Student: What chemical problem does this site on the tautomerase pose?

Tutor: Its mostly helical surface mixes hydrophobic side chains and glycines with charged residues, many of them acidic. A binder has to cover the greasy parts without stranding the charges. Structures and outcomes here are all computed, with an interface score standing in for experiment.

Student: The target sequence is MSKVSFRCTMQEGQIDEATRERLADGLRQVTKGVLGESPDDIPVSFSDIPSGFGFRGGEPSTTSLVNGSIVGGVTQDVREELMRGICDMWMEISGCTVDELVVSARDA

The starting antibody Fv is VH: QVQLVQSGAELKKPGASVKLSCKASGYTFTSYKMSWVKQATGQGLEWIGEIVPSSGRTYYNEKFKGRATLTADKSTSTAYMELRSLRSEDSAVYFCARSRYFLLPDIWGTGTTVTVSS VL: DIQMTQSPSSLSASVGDRVTITCKASDHVFFLFAWYQQKPGQAPRLLISGYDKLQTGVPSRFSGSGTGKDYTLTISSLQPEDFATYYCQQGNYRTRTFGGGTKVEIK

Here is the predicted structure of the unmutated complex.
Amino acid sequence: MSKVSFRCTMQEGQIDEATRERLADGLRQVTKGVLGESPDDIPVSFSDIPSGFGFRGGEPSTTSLVNGSIVGGVTQDVREELMRGICDMWMEISGCTVDELVVSARDA
Amino acid sequence: QVQLVQSGAELKKPGASVKLSCKASGYTFTSYKMSWVKQATGQGLEWIGEIVPSSGRTYYNEKFKGRATLTADKSTSTAYMELRSLRSEDSAVYFCARSRYFLLPDIWGTGTTVTVSS
Amino acid sequence: DIQMTQSPSSLSASVGDRVTITCKASDHVFFLFAWYQQKPGQAPRLLISGYDKLQTGVPSRFSGSGTGKDYTLTISSLQPEDFATYYCQQGNYRTRTFGGGTKVEIK
């Protein structure tokens, strides 16, 4: 069982497959940099909300959701470093704005 | 305007310690990491380590582990690097450099020259 | 640790030449890759982040590309002000490794 996994939900057509591969690798790099674990198994999954099926604030959404799961949890300072690293990585790779990204890292 | 202002040149004897400072201004200090990089005269760049000022968490190049200590003072927006047991090969310019959390440095300090001679 | 082999260590070129500098990593480096320019007596300047993202204020003659272990910095038409030493840097995991540098001399 992997200690850390990510489920990413995006709007259809916003992030192409090549960029998703870069984002998955970025998630693994941030996680291993913060936690110090080997780069073996960190599962990352992507799903799309179909066009017309997602709103943010009452308008069609352009927002990505990155939900991390941490078995056994981490301290709050580690969690915050992880989430800040994911935000910076995702914005750099995808080009999204601060208003187009939500990141969580929950205990499992 | 983002600035990293580093402390003045240091002349030390072998075996001594030095503590360098890097004062940040023009940005939110705790929203960025701070790295330290060594450049000996006529040589390339060598990463020493980095600190997360918001928590004090540090990461070190193995070559410097045990001799370098990185700290940060959030109240003065100042990062510090202490290098102990100085040797002649520690003579170099030492840079501080900030980065967004996962990214590589974007703004570099002015550098501090440390000279270690008998 | 990932080792970075930067080549060439030095080169001489004429104004207007196309110059290519390479960095080869000993293991996969993902997007966390940067190129810096350093002139004598100065701090390094970030030119390219994310291996291909040109920084604000950097002339468009500079470009970066790369994949996996192999990364390039290209200057499409060398100018006199491009006389400098260039360094690559990777940030995989917890380490930050610089290449050995490439000194570019203008003939």

I'll use H: and L: for its heavy and light chains, each numbered sequentially, and no prefix for target residues. What do L:Tyr51Ile and L:Asn92Phe do together?

Tutor: This mutant is about level by the score, so the starting design stays. Neither side chain at L:51, in CDR-L2, holds a lasting contact. In CDR-L3, L:92 trades a hydrogen bond to Gln29 for packing against it.

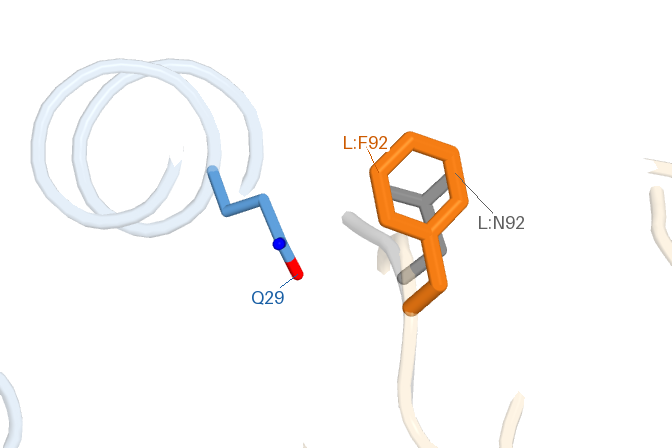
L:Asn92Phe beside Gln29, with the old side chain gray, the new one orange and the target blue, as in every close-up. Each close-up shows one of several predicted models, with close polar atoms joined by dashes; the text goes by what most predictions agree on, which may be fewer bonds.

Student: What about H:Ser31Asn with L:Lys53Asn?

Tutor: The pair is predicted to strengthen binding and becomes the best design so far. L:Lys53 had a salt bridge, packing and a backbone hydrogen bond with Glu92; asparagine simply hydrogen-bonds to it. H:31, in CDR-H1, makes no stable contact either way, while H:Phe102 gains Asp88 and L:Phe31 gains Arg22. That salt bridge seems dispensable, though neither edit can be credited alone.

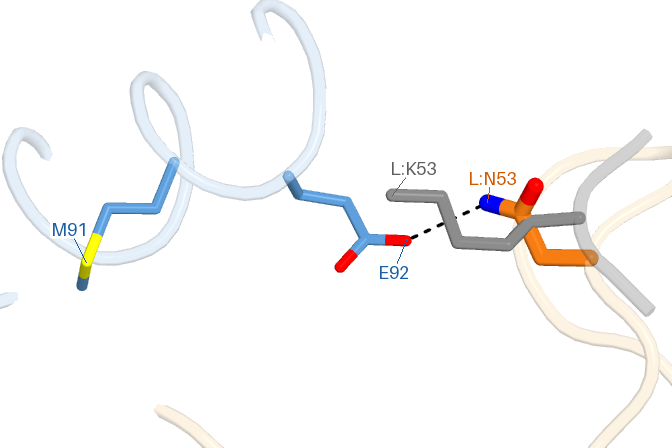
L:Lys53Asn with Met91 and Glu92.

Student: And L:Tyr51Met on that design?

Tutor: It is inferior by the score. Tyrosine grazed Arg22, methionine makes no lasting contact, and L:Phe31 loses Arg22 and Glu92. The tyrosine may help position that nearby ring.

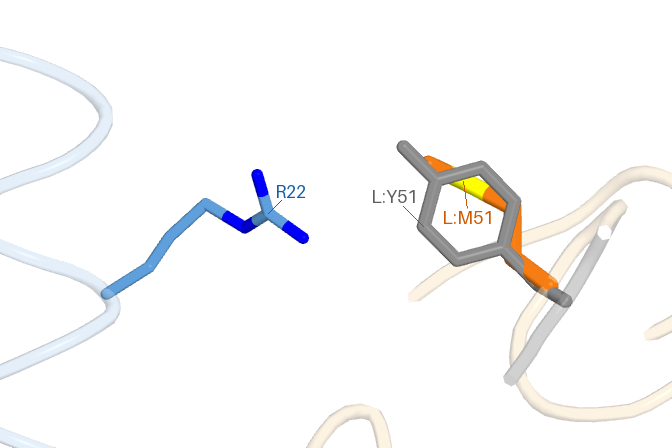
L:Tyr51Met with Arg22.

Student: How do H:Tyr101Phe and H:Phe102Met fare in CDR-H3?

Tutor: They are predicted to weaken binding. H:101 keeps Arg84 and its backbone hydrogen bond to Asp88 but loses Glu81. Methionine at H:102 retains Val30, exchanging Asp88 and Met89 for Gly85. Either the missing hydroxyl or the missing ring could matter.

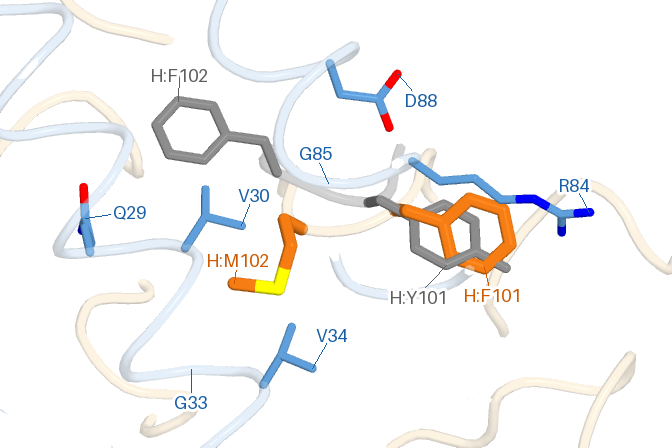
H:Tyr101Phe and H:Phe102Met with Val30, Arg84, Gly85 and Asp88.

Student: What of L:Phe30Asp with L:Gly91Ser?

Tutor: By the score, this mutant is inferior. In CDR-L1, the phenylalanine lay across Arg22, Asp25, Gly26, Gln29 and Ile93; aspartate offers only a salt bridge to Arg22. L:91 loses its faint touch on Gln29. A negative charge near Asp25 may be unwelcome, but the serine could also be responsible.

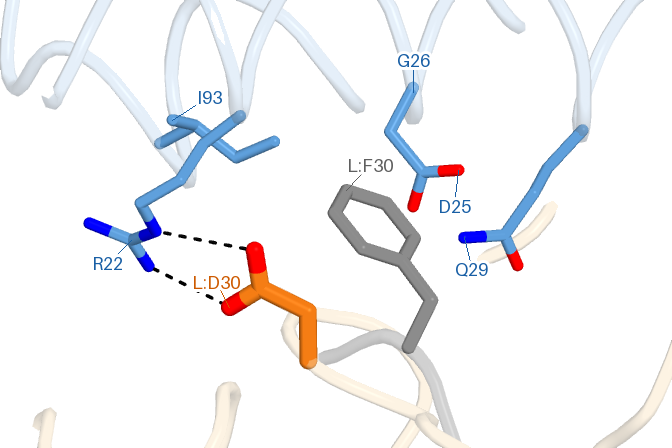
L:Phe30Asp with Arg22, Asp25, Gly26, Gln29 and Ile93.

Student: Suppose the only edit is L:Tyr93Leu.

Tutor: Binding is predicted to weaken. Tyrosine rested against Gln29, Lys32 and Pro39, with a backbone hydrogen bond to Gln29. Leucine keeps only Lys32, suggesting that a broad ring spans this patch better.

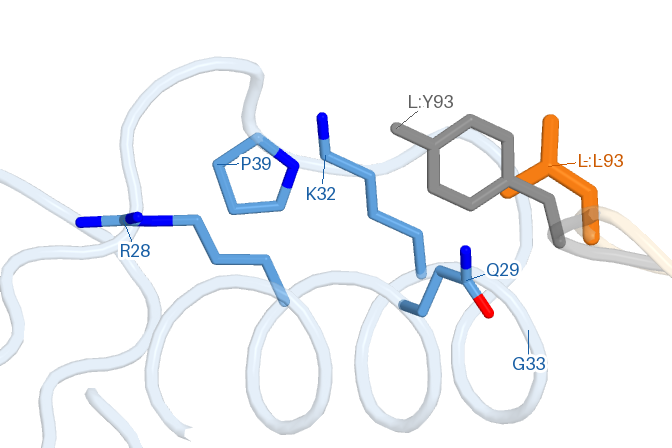
L:Tyr93Leu with Gln29, Lys32 and Pro39.

Student: And H:Tyr59Ala with L:Asn53His?

Tutor: That mutant is far inferior by the score. Alanine removes the packing and hydrogen bond that this CDR-H2 position gave Glu81. Histidine leans on Glu92 without asparagine's hydrogen bond. Each glutamate loses a donor, a plausible cost, although L:Ser49 picks up Glu92.

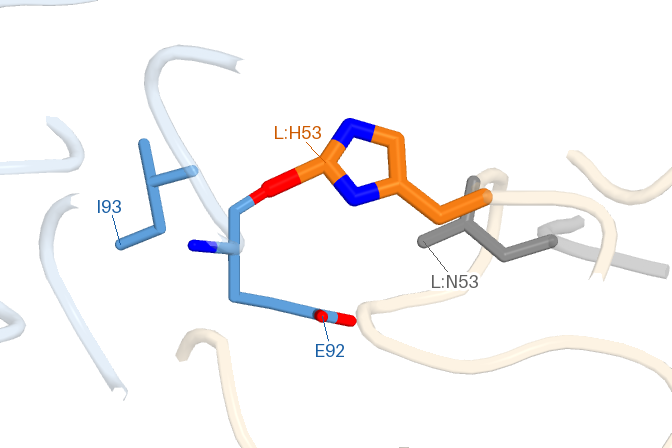
L:Asn53His with Glu92 and Ile93.

Student: What does L:Tyr51Phe do?

Tutor: It is predicted to weaken binding. Phenylalanine sits more fully against Arg22 than tyrosine did, but H:Phe102 shifts from Asp88 and Met89 to Gly85. The local contacts don't explain the result.

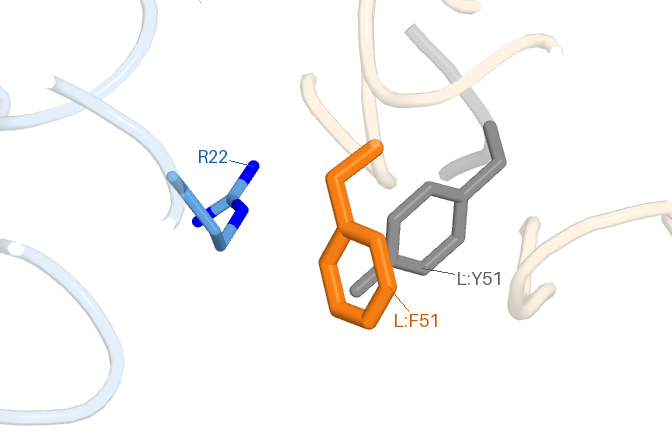
L:Tyr51Phe with Arg22.

Student: How about L:Leu32Tyr with L:Arg94Tyr?

Tutor: Predicted binding weakens sharply. L:32 goes from brushing Gln29 to packing against it and hydrogen-bonding to the Val30 backbone. L:94 still touches Gly33 but loses its hydrogen bond to that backbone. H:Phe102 also leaves Asp88 and Met89, so the new rings may disturb the fit.

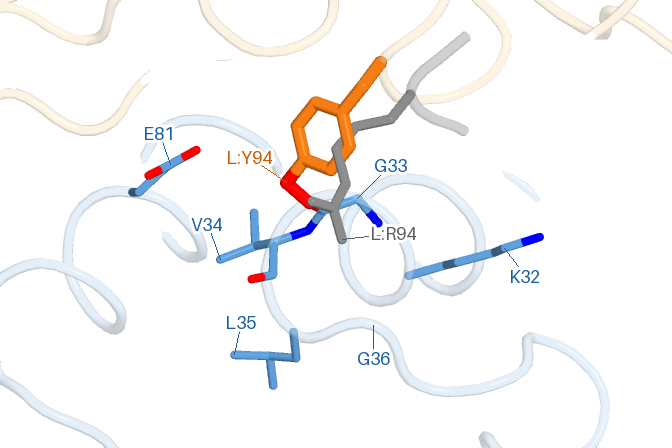
L:Arg94Tyr with Gly33, Val34 and Glu81.

Student: And H:Lys33Tyr with L:Phe30Tyr?

Tutor: This mutant is superior by the score and becomes the best design so far. In CDR-H1, lysine hardly reached Glu81, whereas tyrosine packs against it and forms a hydrogen bond. L:30 narrows its contacts to Asp25 and Gln29, and H:Tyr59 loses its packing against Glu81. A well-placed hydroxyl may serve Glu81 better than a distant charge, though the edits aren't separated.

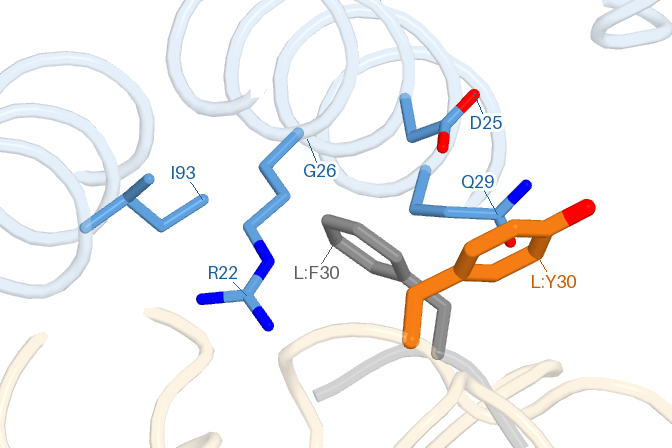
L:Phe30Tyr with Arg22, Asp25, Gly26, Gln29 and Ile93.

Student: What happens with H:Tyr101Arg and L:Tyr93Lys?

Tutor: They are far inferior by the score, and the complex cannot be modelled reliably. The tyrosines lay against Glu81 and Arg84, and against Lys32, respectively. Positive charges near Arg84 and Lys32 might be repelled, but the new contacts are unknown.

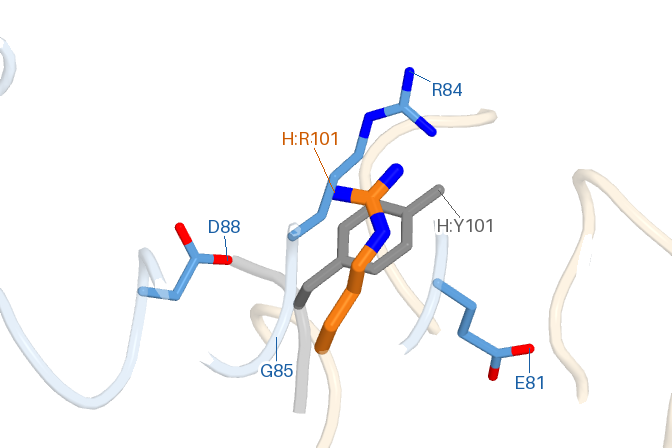
H:Tyr101Arg with Glu81, Arg84 and Asp88.

Student: And H:Tyr59Lys with L:Tyr51Pro?

Tutor: A large weakening of binding is predicted. H:Tyr59 skimmed Gly33 and Glu81, and L:Tyr51 rested on Arg22; neither replacement holds a contact. L:Asn53 also loosens its grip on Glu92, perhaps because proline distorts CDR-L2.

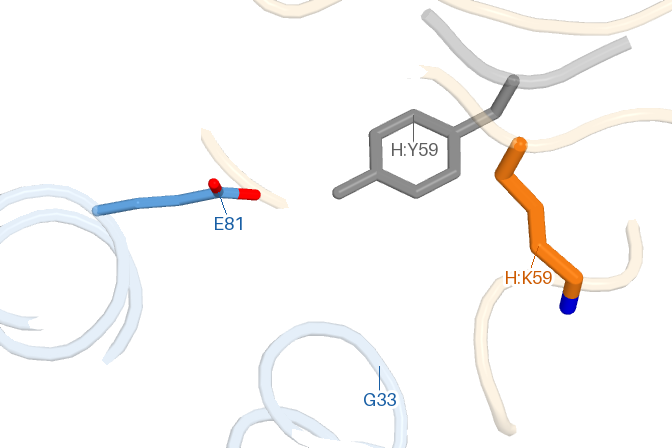
H:Tyr59Lys with Gly33 and Glu81.

Student: What about H:Arg100Ser with L:Asn92Arg?

Tutor: The score marks them as far inferior. Serine keeps contact with Asp88 but gives up arginine's salt bridge to Glu92. At L:92, packing replaces the hydrogen bond to Gln29. Since phenylalanine there was tolerated in another pair, I suspect the lost salt bridge, though the new arginine may also hurt.

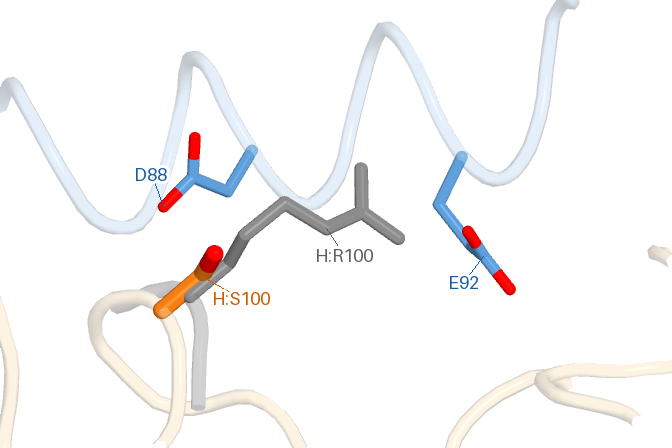
H:Arg100Ser with Asp88 and Glu92.

Student: How do H:Arg57Trp and L:Leu32Met compare?

Tutor: They are predicted to weaken binding greatly. H:Arg57, in CDR-H2, formed a salt bridge with Glu81, while tryptophan finds no lasting partner, and H:Ser55 loses Asp77. Methionine meets Gln29 more fully than leucine did. The lost charge pairing is the likelier cause.

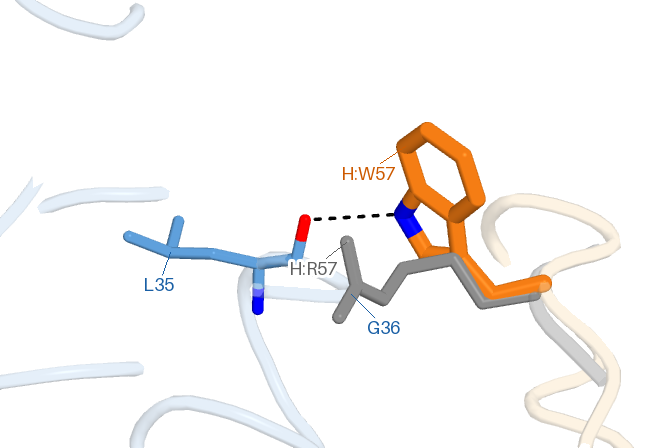
H:Arg57Trp with Leu35 and Gly36, the old binder laid onto the new pose.

Student: And L:Leu32Tyr with L:Ser49Asp?

Tutor: This mutant is far inferior by the score, with no trustworthy bound arrangement. Leucine lightly touched Gln29, and the framework serine hydrogen-bonded to Glu92. Aspartate could repel that glutamate, and tyrosine might crowd the interface.

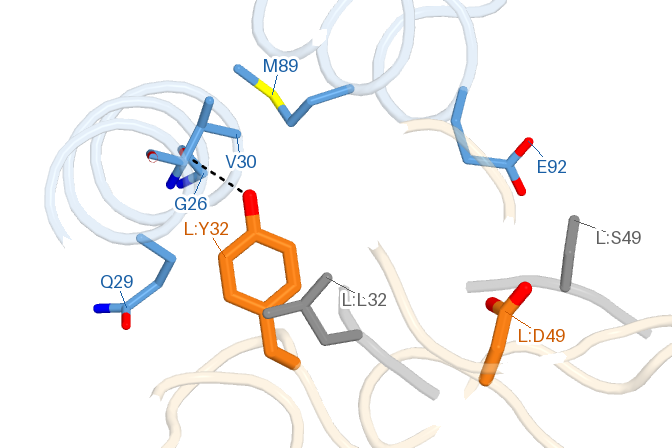
L:Leu32Tyr and L:Ser49Asp with Gln29, Val30 and Glu92.

Student: What does L:Tyr30Gly do?

Tutor: It is predicted to strengthen binding, giving a new best design so far. Tyrosine packed against Asp25 and Gln29, which glycine only grazes. However, L:His28 now packs against Asp25 and hydrogen-bonds to it, and H:Phe102 gains Val34. Removing the side chain may let CDR-L1 settle closer.

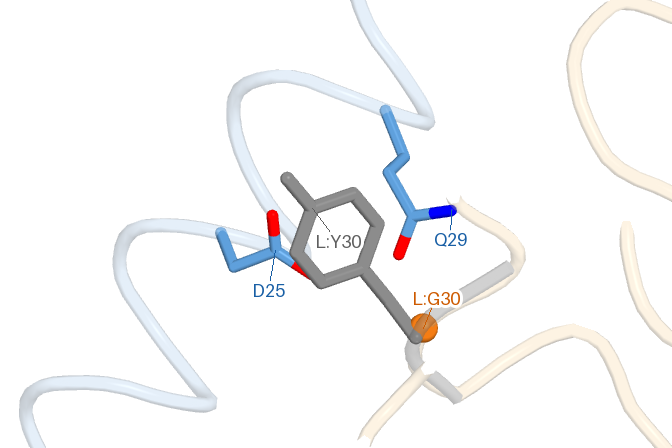
L:Tyr30Gly with Asp25 and Gln29.

Student: And L:Tyr51Asn with L:Tyr93Asn?

Tutor: The pair is inferior by the score. L:51 keeps only a slight touch on Arg22, and L:93 swaps packing against Lys32 and Pro39 for a hydrogen bond to Lys32. Backbone hydrogen bonds from L:Phe31 to Gln29 and L:Gly66 to Arg22 also vanish. Small amides seem poor substitutes for these rings.

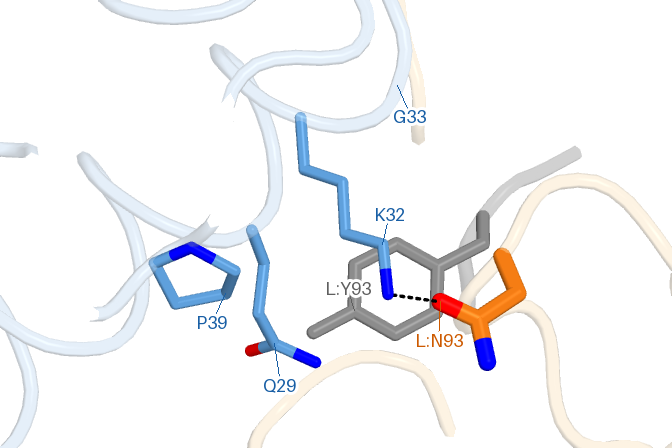
L:Tyr93Asn with Lys32 and Pro39.

Student: Which design is best overall?

Tutor: The one carrying H:Ser31Asn, H:Lys33Tyr, L:Lys53Asn and L:Phe30Gly, the last reached through tyrosine. It is far superior to the start by the score, and its interface is confidently modelled.

Its sequence is VH: QVQLVQSGAELKKPGASVKLSCKASGYTFTNYYMSWVKQATGQGLEWIGEIVPSSGRTYYNEKFKGRATLTADKSTSTAYMELRSLRSEDSAVYFCARSRYFLLPDIWGTGTTVTVSS VL: DIQMTQSPSSLSASVGDRVTITCKASDHVGFLFAWYQQKPGQAPRLLISGYDNLQTGVPSRFSGSGTGKDYTLTISSLQPEDFATYYCQQGNYRTRTFGGGTKVEIK

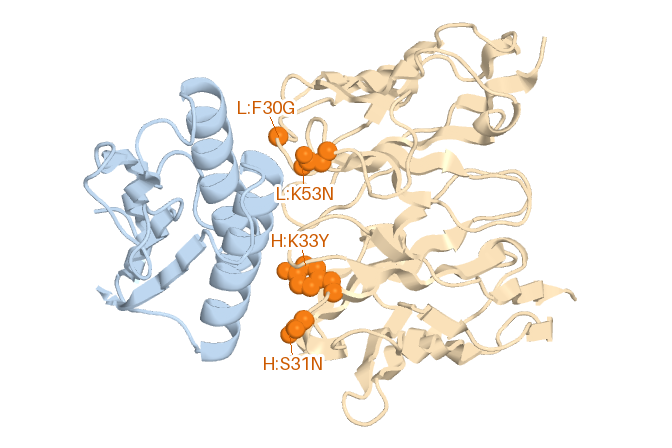
The final complex, target pale blue and binder pale orange, with side chains that differ from the start as orange spheres.

Student: So what does this target want?

Tutor: The predictions favor arginines and neutral donors at its glutamates: H:Arg57, L:Arg94 and H:Tyr33 at Glu81, and H:Arg100, L:Ser49 and L:Asn53 at Glu92. H:Asn31 and L:Asn92 add hydrogen bonds to Arg84 and Gln29.

Aromatic rings supply the packing, with H:Phe102 and L:Phe31 around Val30, H:Tyr101 over Glu81 and Arg84, L:Tyr93 against Lys32 and Pro39, and L:Tyr51 against Arg22. Glycine is favored at L:30, apparently letting L:His28 reach Asp25.

Avoid replacing those arginines or tyrosines, or H:Tyr59, and be wary of enlarging L:32 or placing like charges together. Much of this rests on paired edits, so the clearest single-position preferences are tyrosine at L:51 and L:93 and glycine at L:30.